# Side-chain replacements in a nanobody designed against a trigger factor C-terminal domain-containing protein

The starting design was a nanobody (VHH) modelled against a largely helical surface of a trigger factor C-terminal domain-containing protein from Candidatus Saccharibacteria. All structures and binding outcomes were computed, not measured.

Target sequence: MEDAGNSFAASDKAMLEHFVDQLIDEKGINKTDRLRAELMEKVSDTVMTEILMNLPDYLLDKINAAYDENTASEELIEGIVRESGIDTETITKNALINFRESFLA

Starting design: EVQLVESGGGVVQPGGSLRLSCAASGFTAPPPFLYWYRQAAGIERELIARITGRGYTKYVDSVKGRFTISRDNSENTMYLQMNSLRAEDTGLYYCAAAFFGLISTERRTYWGQGTLVTVSS

Folding the sequences together gives this model.
């Protein structure tokens, strides 16, 4: 993954924006700022949920503890996900495919 | 919109049991974390149990062995089975769900309104 001075969040934003715009076009409905924002949030939540569900419980505990203790940061969360060794790119791809199927059905 | 609605609270004698339910709606995917909190009068709300999307559970010491959290993803419902209830279990019980954004890394927590449990003789 290219490091553009950001976490996976920056490159994921552009990719998710393209994905959402394509979904709206495929469904043939009005593309409004509100709809795009709502879909961006739902897609983002779906992808992150799938990533988290692939983590072992002790790493999920670390994430919860960091937020409870107000020590969470992008760097910390990325480090925890990296420690797990999971394939976030494949997980994201599959999550987007499933989201698309659900949205267009 | 996301909604959580608790039910099952009531009045029970010490040693009794209650089963709380939390019906969830408006979620695009099952939440990675679901929680039960309780709040006794004059005390800060405290976490008592957590369950992940895969069903892994964790409890605070004061409820271990007495309370069981579970979830039914097909019904979008979480449960808290409370056995061997004690007076100190009296309080308002809240369910909560947490999501984490990929773009924003902030945890977003959704809360129910609470259901009252009173343990008295």

Residues are numbered sequentially along each chain, not by an antibody scheme. The binder's CDR1 lay against target T49, L52, L60 and N64, and CDR2 faced the acidic target residues D57 and D61. CDR3 covered a hydrophobic patch around target M48, reached across to target F8 and L16, and formed salt bridges with target D45 and D68. Each step was compared with the parent sequence, meaning the best design up to that point.

Step 1. R108F, in CDR3, ranked far lower than the starting design. The arginine had rested against target E41 and formed a salt bridge with target D45. The variant could not be placed reliably, but a bulky nonpolar ring is plausibly a poor match for this acidic surface.

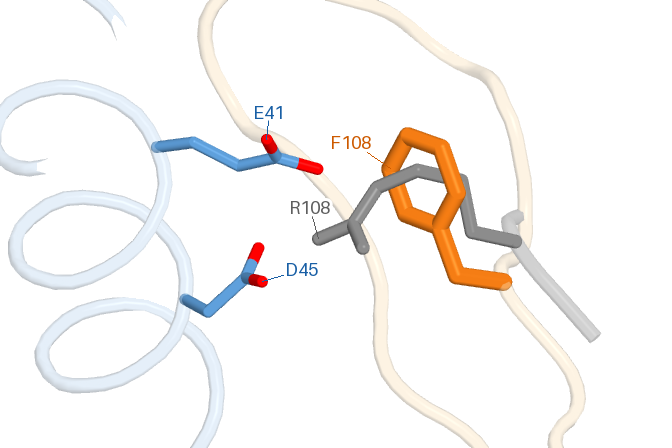
R108F near target E41 and D45, with the old side chain in gray, the new one in orange and target residues in blue. Here and below, any dashes link polar atoms that lie close in one sampled model; the description keeps to bonds found in a majority of the models.

Step 2. R108W also came out far behind in the prediction. Tryptophan put a still larger ring where arginine had met target E41 and D45, and again no dependable model of the complex resulted. These two steps could not distinguish the cost of adding a ring from that of removing a charge.

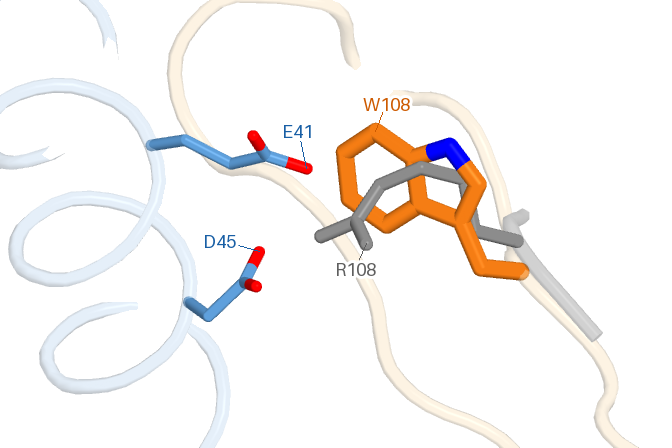
R108W with target E41 and D45.

Step 3. R107P, in CDR3, was predicted to be severely damaging. The arginine had hydrogen-bonded to target N64, leaned on target Y67 and paired with target D68. The variant's placement was uncertain. Proline restricts the backbone and lacks an amide hydrogen, so it may have distorted the loop as well as removing those contacts.

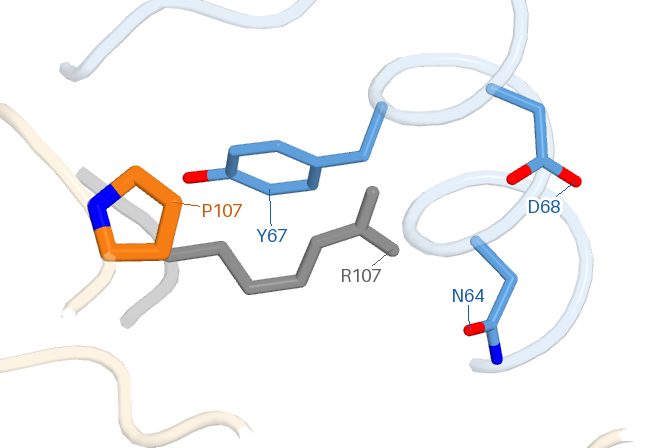
R107P beside target N64, Y67 and D68.

Step 4. F33Y, in CDR1, gave a poorer predicted binder, and the starting design remained the parent sequence. The phenylalanine had sat against target L60 and N64. Tyrosine adds only a hydroxyl, which may have lacked room or a hydrogen-bond partner, although there was no reliable structure to confirm this.

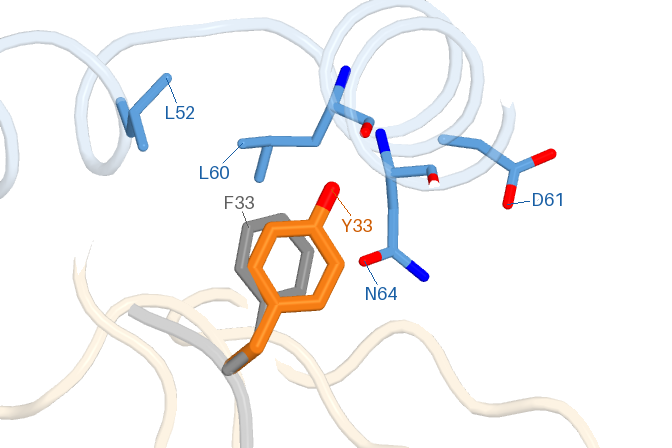
F33Y among target L52, L60, D61 and N64.

Step 5. F100V, in CDR3, came out ahead in the prediction and was carried forward. Phenylalanine had touched target M48, L52, I63 and Y67, and valine kept all of these except I63. Elsewhere, binder F33 gained contact with target L52, and binder I103 with target D12. The smaller hydrophobic side chain probably let the surrounding loops settle closer.

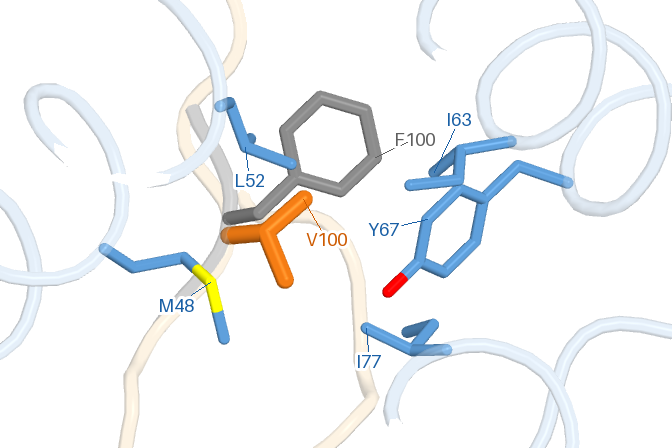
F100V with target M48, L52, I63, Y67 and I77.

Step 6. G53Y, in CDR2, ranked about level with the parent sequence and was not kept. Glycine had only grazed target M53, whereas tyrosine lay against it. Binder T105 also reached target I77, but binder R54 lost contact with target M53, and an internal contact between binder T28 and F99 disappeared. The gains and losses seemed to cancel.

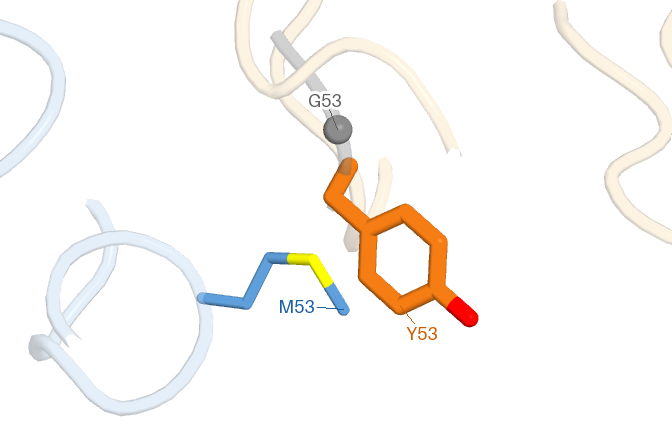
G53Y next to target M53.

Step 7. G53R was predicted to be tolerated without benefit, so glycine stayed. The arginine contacted target M53 and made a salt bridge with target E50, and binder P32 also met target M53. However, binder R107 lost its hydrogen bond to target N64. Exposed salt bridges often add little, because both partners are already well solvated by water.

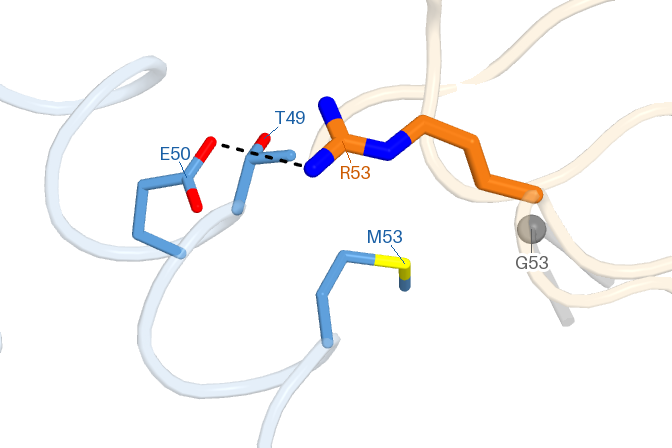
G53R with target T49, E50 and M53.

Step 8. F33M had a negative predicted effect. The phenylalanine ring had spanned target L52, L60 and N64, while methionine reached only N64. Binder R54 also lost target M53, binder L102 lost target F8, and binder R107 lost its hydrogen bond to target N64. Together with step 4, this suggested a preference for a rigid, wholly nonpolar ring.

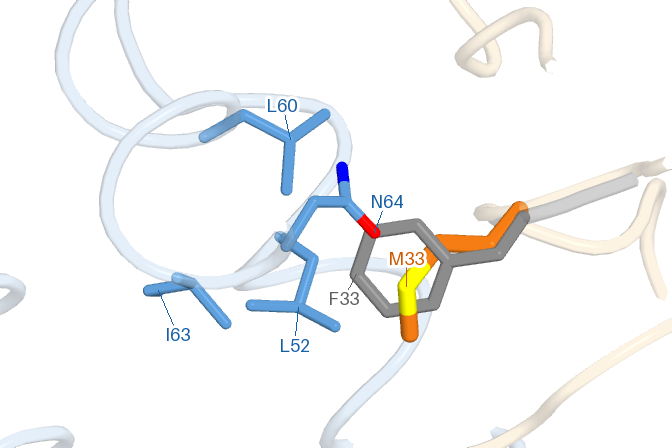
F33M among target L52, L60, I63 and N64.

Step 9. G101Y, in CDR3, produced a much poorer predicted binder. The glycine had made only glancing contact with target S44, D45 and M48, and the variant had no trustworthy pose. The loop may pass too close to this helix to fit a ring, or may need a backbone conformation that favors glycine.

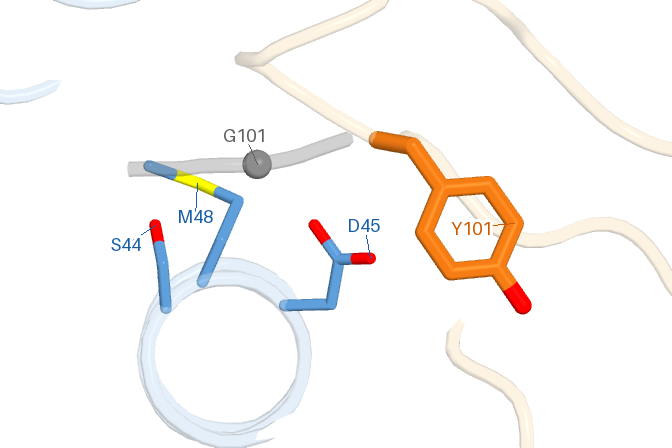
G101Y beside target S44, D45 and M48.

Step 10. R107F left the ranking essentially unchanged and was not adopted. Phenylalanine stayed against target Y67 but gave up the hydrogen bond to target N64 and the salt bridge with target D68. Binder T105 gained target I77, while binder I103 lost its backbone hydrogen bond to target S44. The arginine's polar contacts thus appeared dispensable, which supported a backbone explanation for step 3.

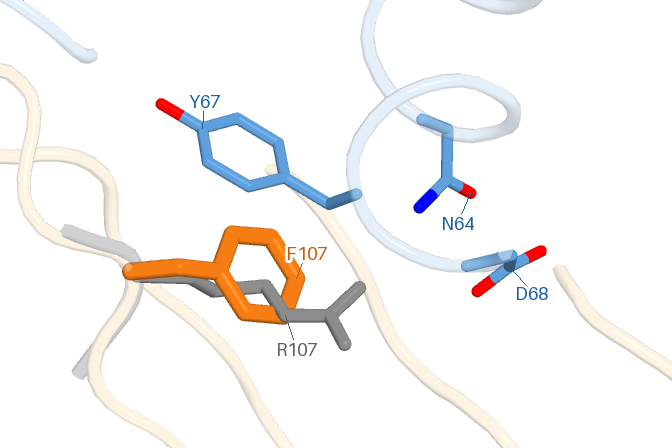
R107F with target N64, Y67 and D68.

Step 11. R54Y+Y56N, both in CDR2, fell far behind in the prediction. Binder R54 had touched target M53 and formed a salt bridge with target D57, against which binder Y56 also rested. The variant could not be positioned with confidence, and this step alone could not apportion the loss between the two replacements.

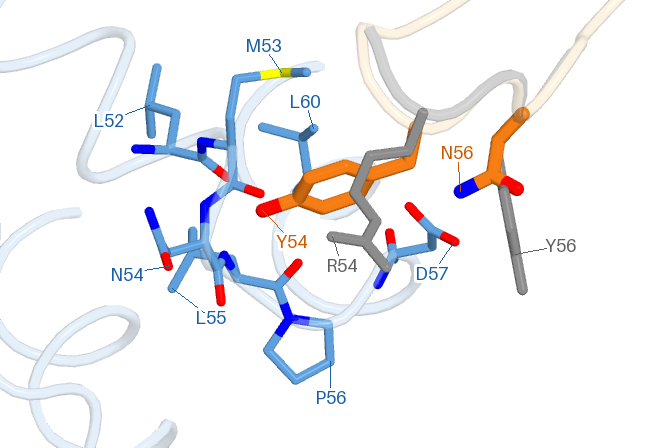
R54Y+Y56N laid onto the parent's pose, with nearby target residues including M53, L55, D57 and L60.

Step 12. R107Q was neutral in the prediction, and the parent sequence kept its arginine. Like phenylalanine, glutamine held the contact with target Y67 without the bonds to target N64 and D68. New hydrogen bonds joined binder T28 to target T46 and binder R50 to target N64, and binder T105 met target I77. These additions may have compensated.

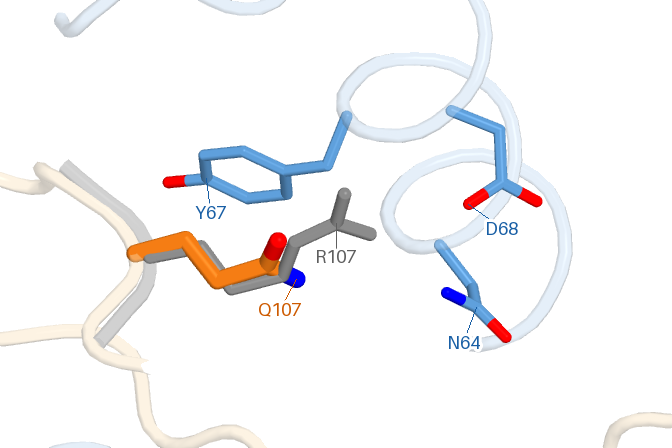
R107Q beside target N64, Y67 and D68.

Step 13. I103H, in CDR3, ranked lower. Isoleucine had fitted against target D12, K13 and L16, with a backbone hydrogen bond to target S44. Histidine kept only K13 of these, while touching target A9 and hydrogen-bonding to its backbone. Binder V100 lost target L52, binder L102 lost target D12, and binder T105 lost its backbone bond to target Y67. The polar ring seemed to unseat much of the loop.

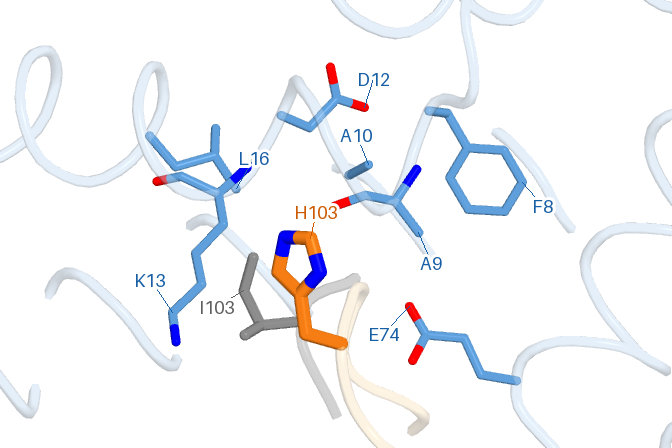
I103H with nearby target residues including A9, D12, K13 and L16.

Step 14. Y56N on its own had a strongly negative predicted effect. Tyrosine had lain against target D57, and the asparagine variant yielded no reliable pose. This replacement was therefore sufficient for a loss like that in step 11, although the effect of R54Y remained unknown. The broad ring may help seat CDR2, but its modest contact did not explain the size of the drop.

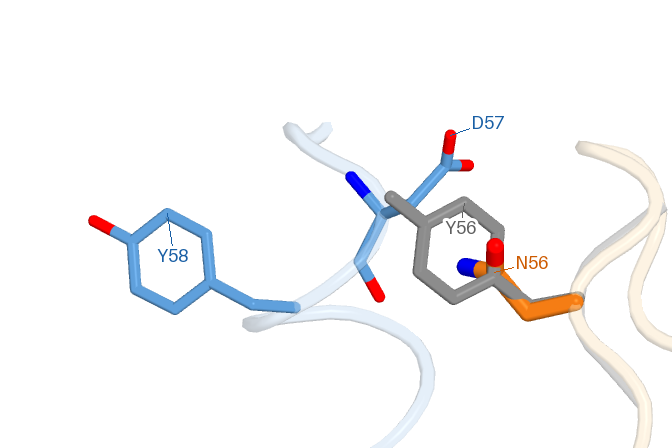
Y56N laid onto the parent's pose, with target D57 and Y58.

Step 15. T105L, in CDR3, was predicted to be advantageous and entered the parent sequence. Threonine had touched target E74 and made a backbone hydrogen bond to target Y67. Leucine preserved both and extended to target M48 and E78. Its longer nonpolar side chain probably covered more of the hydrophobic patch beside binder V100.

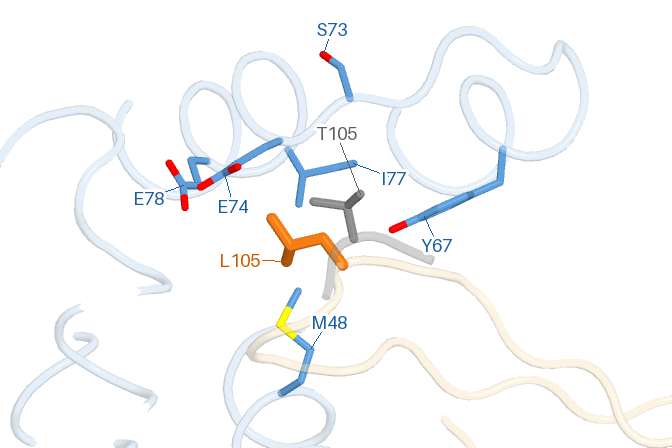
T105L among target M48, Y67, S73, E74, I77 and E78.

Step 16. T52L+F99I, in CDR2 and CDR3 respectively, ranked higher, and both were carried forward. Binder T52 had touched only target L60, whereas leucine also reached target D61 and N64. Isoleucine lay against target D45 as phenylalanine had. Binder A29 gained target T49, binder L105 gained target I77, and binder L102 added a hydrogen bond between its backbone and that of target S44. Binder Y35 and R50 lost some contact with target N64. The overall fit seemed closer, but neither replacement was tested alone.

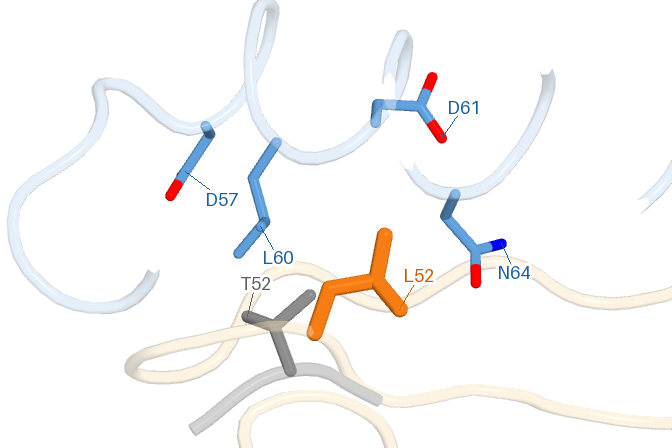
T52L with target D57, L60, D61 and N64.

Step 17. R108E was predicted to be tolerated, with no gain, and was not retained. Arginine had formed salt bridges with target E41 and D45, while glutamate placed a like charge near target E41. The contacts did not explain why this cost so little. Although the parent sequence had changed, the result suggested that steps 1 and 2 reflected aromatic bulk more than lost charge.

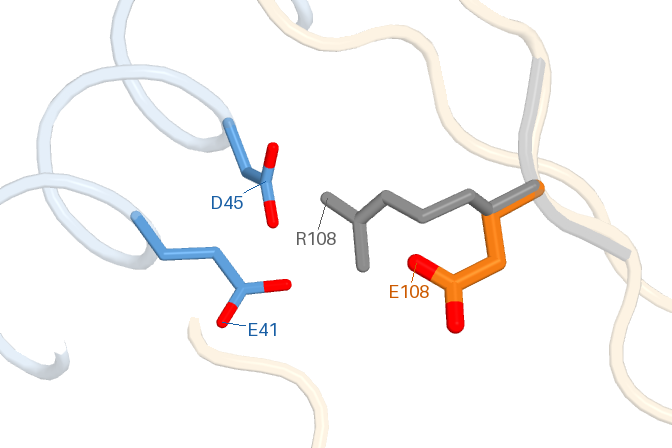
R108E beside target E41 and D45.

Step 18. G53R, repeated in the updated parent sequence, ranked far lower. Glycine had skimmed target M53 and L60. Arginine lay against target M53, this time without a salt bridge to target E50. Binder L52 and R54 gained contacts with target D57, but binder L52 lost target N64, binder A29 lost target T49, and binder L105 lost target I77. The contrast with step 7 may reflect crowding beside the new binder L52, although the two parents also differed in CDR3.

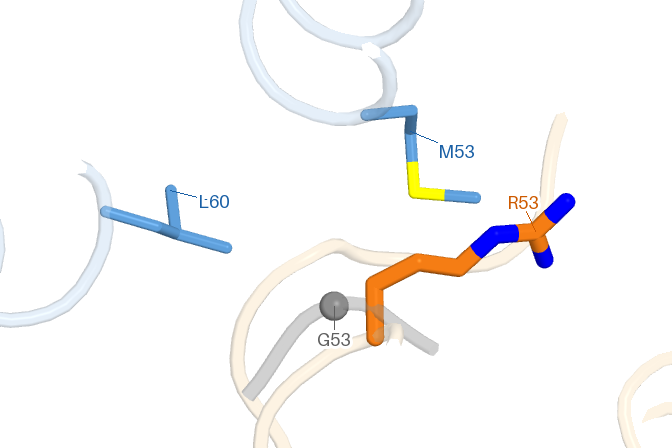
G53R with target M53 and L60.

Step 19. V100D came out behind in the prediction. Valine had contacted target M48, L52 and Y67, and aspartate retained only Y67. Binder R50 lost its salt bridge with target D68, binder L52 lost target D61, and binder L102 lost its bond to the backbone of target S44. A carboxylate is costly to bury, which probably made it a poor partner for this nonpolar patch.

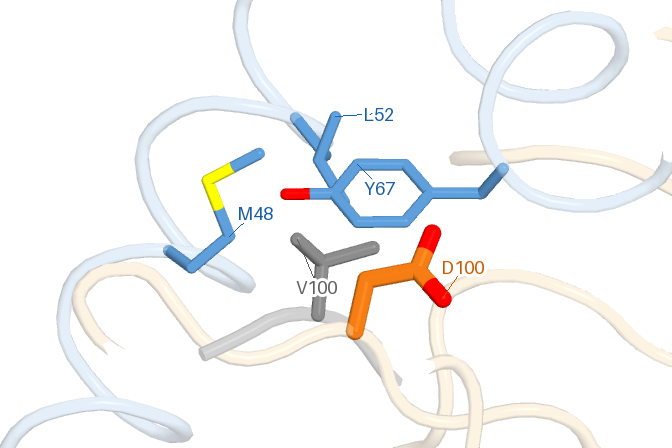
V100D among target M48, L52 and Y67.

The best design overall came from step 16 and carried T52L+F99I+F100V+T105L. It was a far better predicted binder than the starting design, and its interface was modelled with confidence.

Final design: EVQLVESGGGVVQPGGSLRLSCAASGFTAPPPFLYWYRQAAGIERELIARILGRGYTKYVDSVKGRFTISRDNSENTMYLQMNSLRAEDTGLYYCAAAIVGLISLERRTYWGQGTLVTVSS

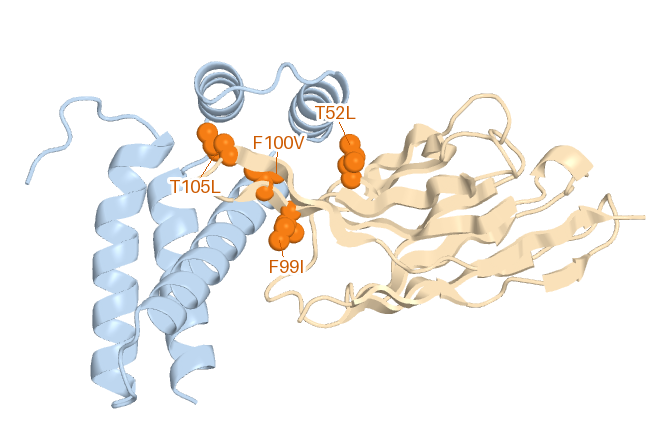
The final complex, with the target in pale blue, the binder in pale orange and the side chains that differ from the start as orange spheres.

The predictions favored aliphatic CDR3 side chains on the target's helices: compact binder V100 against target M48, L52 and Y67, and the longer binder L105 toward target E74 and I77. Binder L102, which was never varied, and I103 covered the area around target F8 and L16 while bonding to target S44 through their backbones. In the other loops, the predictions favored phenylalanine at binder position 33, over target L52, L60 and N64, and tyrosine at binder position 56, against target D57. Leucine at binder position 52 and isoleucine at 99 were supported only as a pair.

Salt bridges at binder positions 107 and 108 appeared to matter less. The former accepted side chains that kept contact with target Y67, and the latter accepted either charge. On the binder, the predictions argued against aromatic rings at 108, proline at 107, aspartate at 100, histidine at 103, asparagine at 56, and tyrosine or methionine at 33. They favored keeping glycine at 101, and also at 53, where larger side chains were at best neutral and arginine was strongly disfavored in the final background.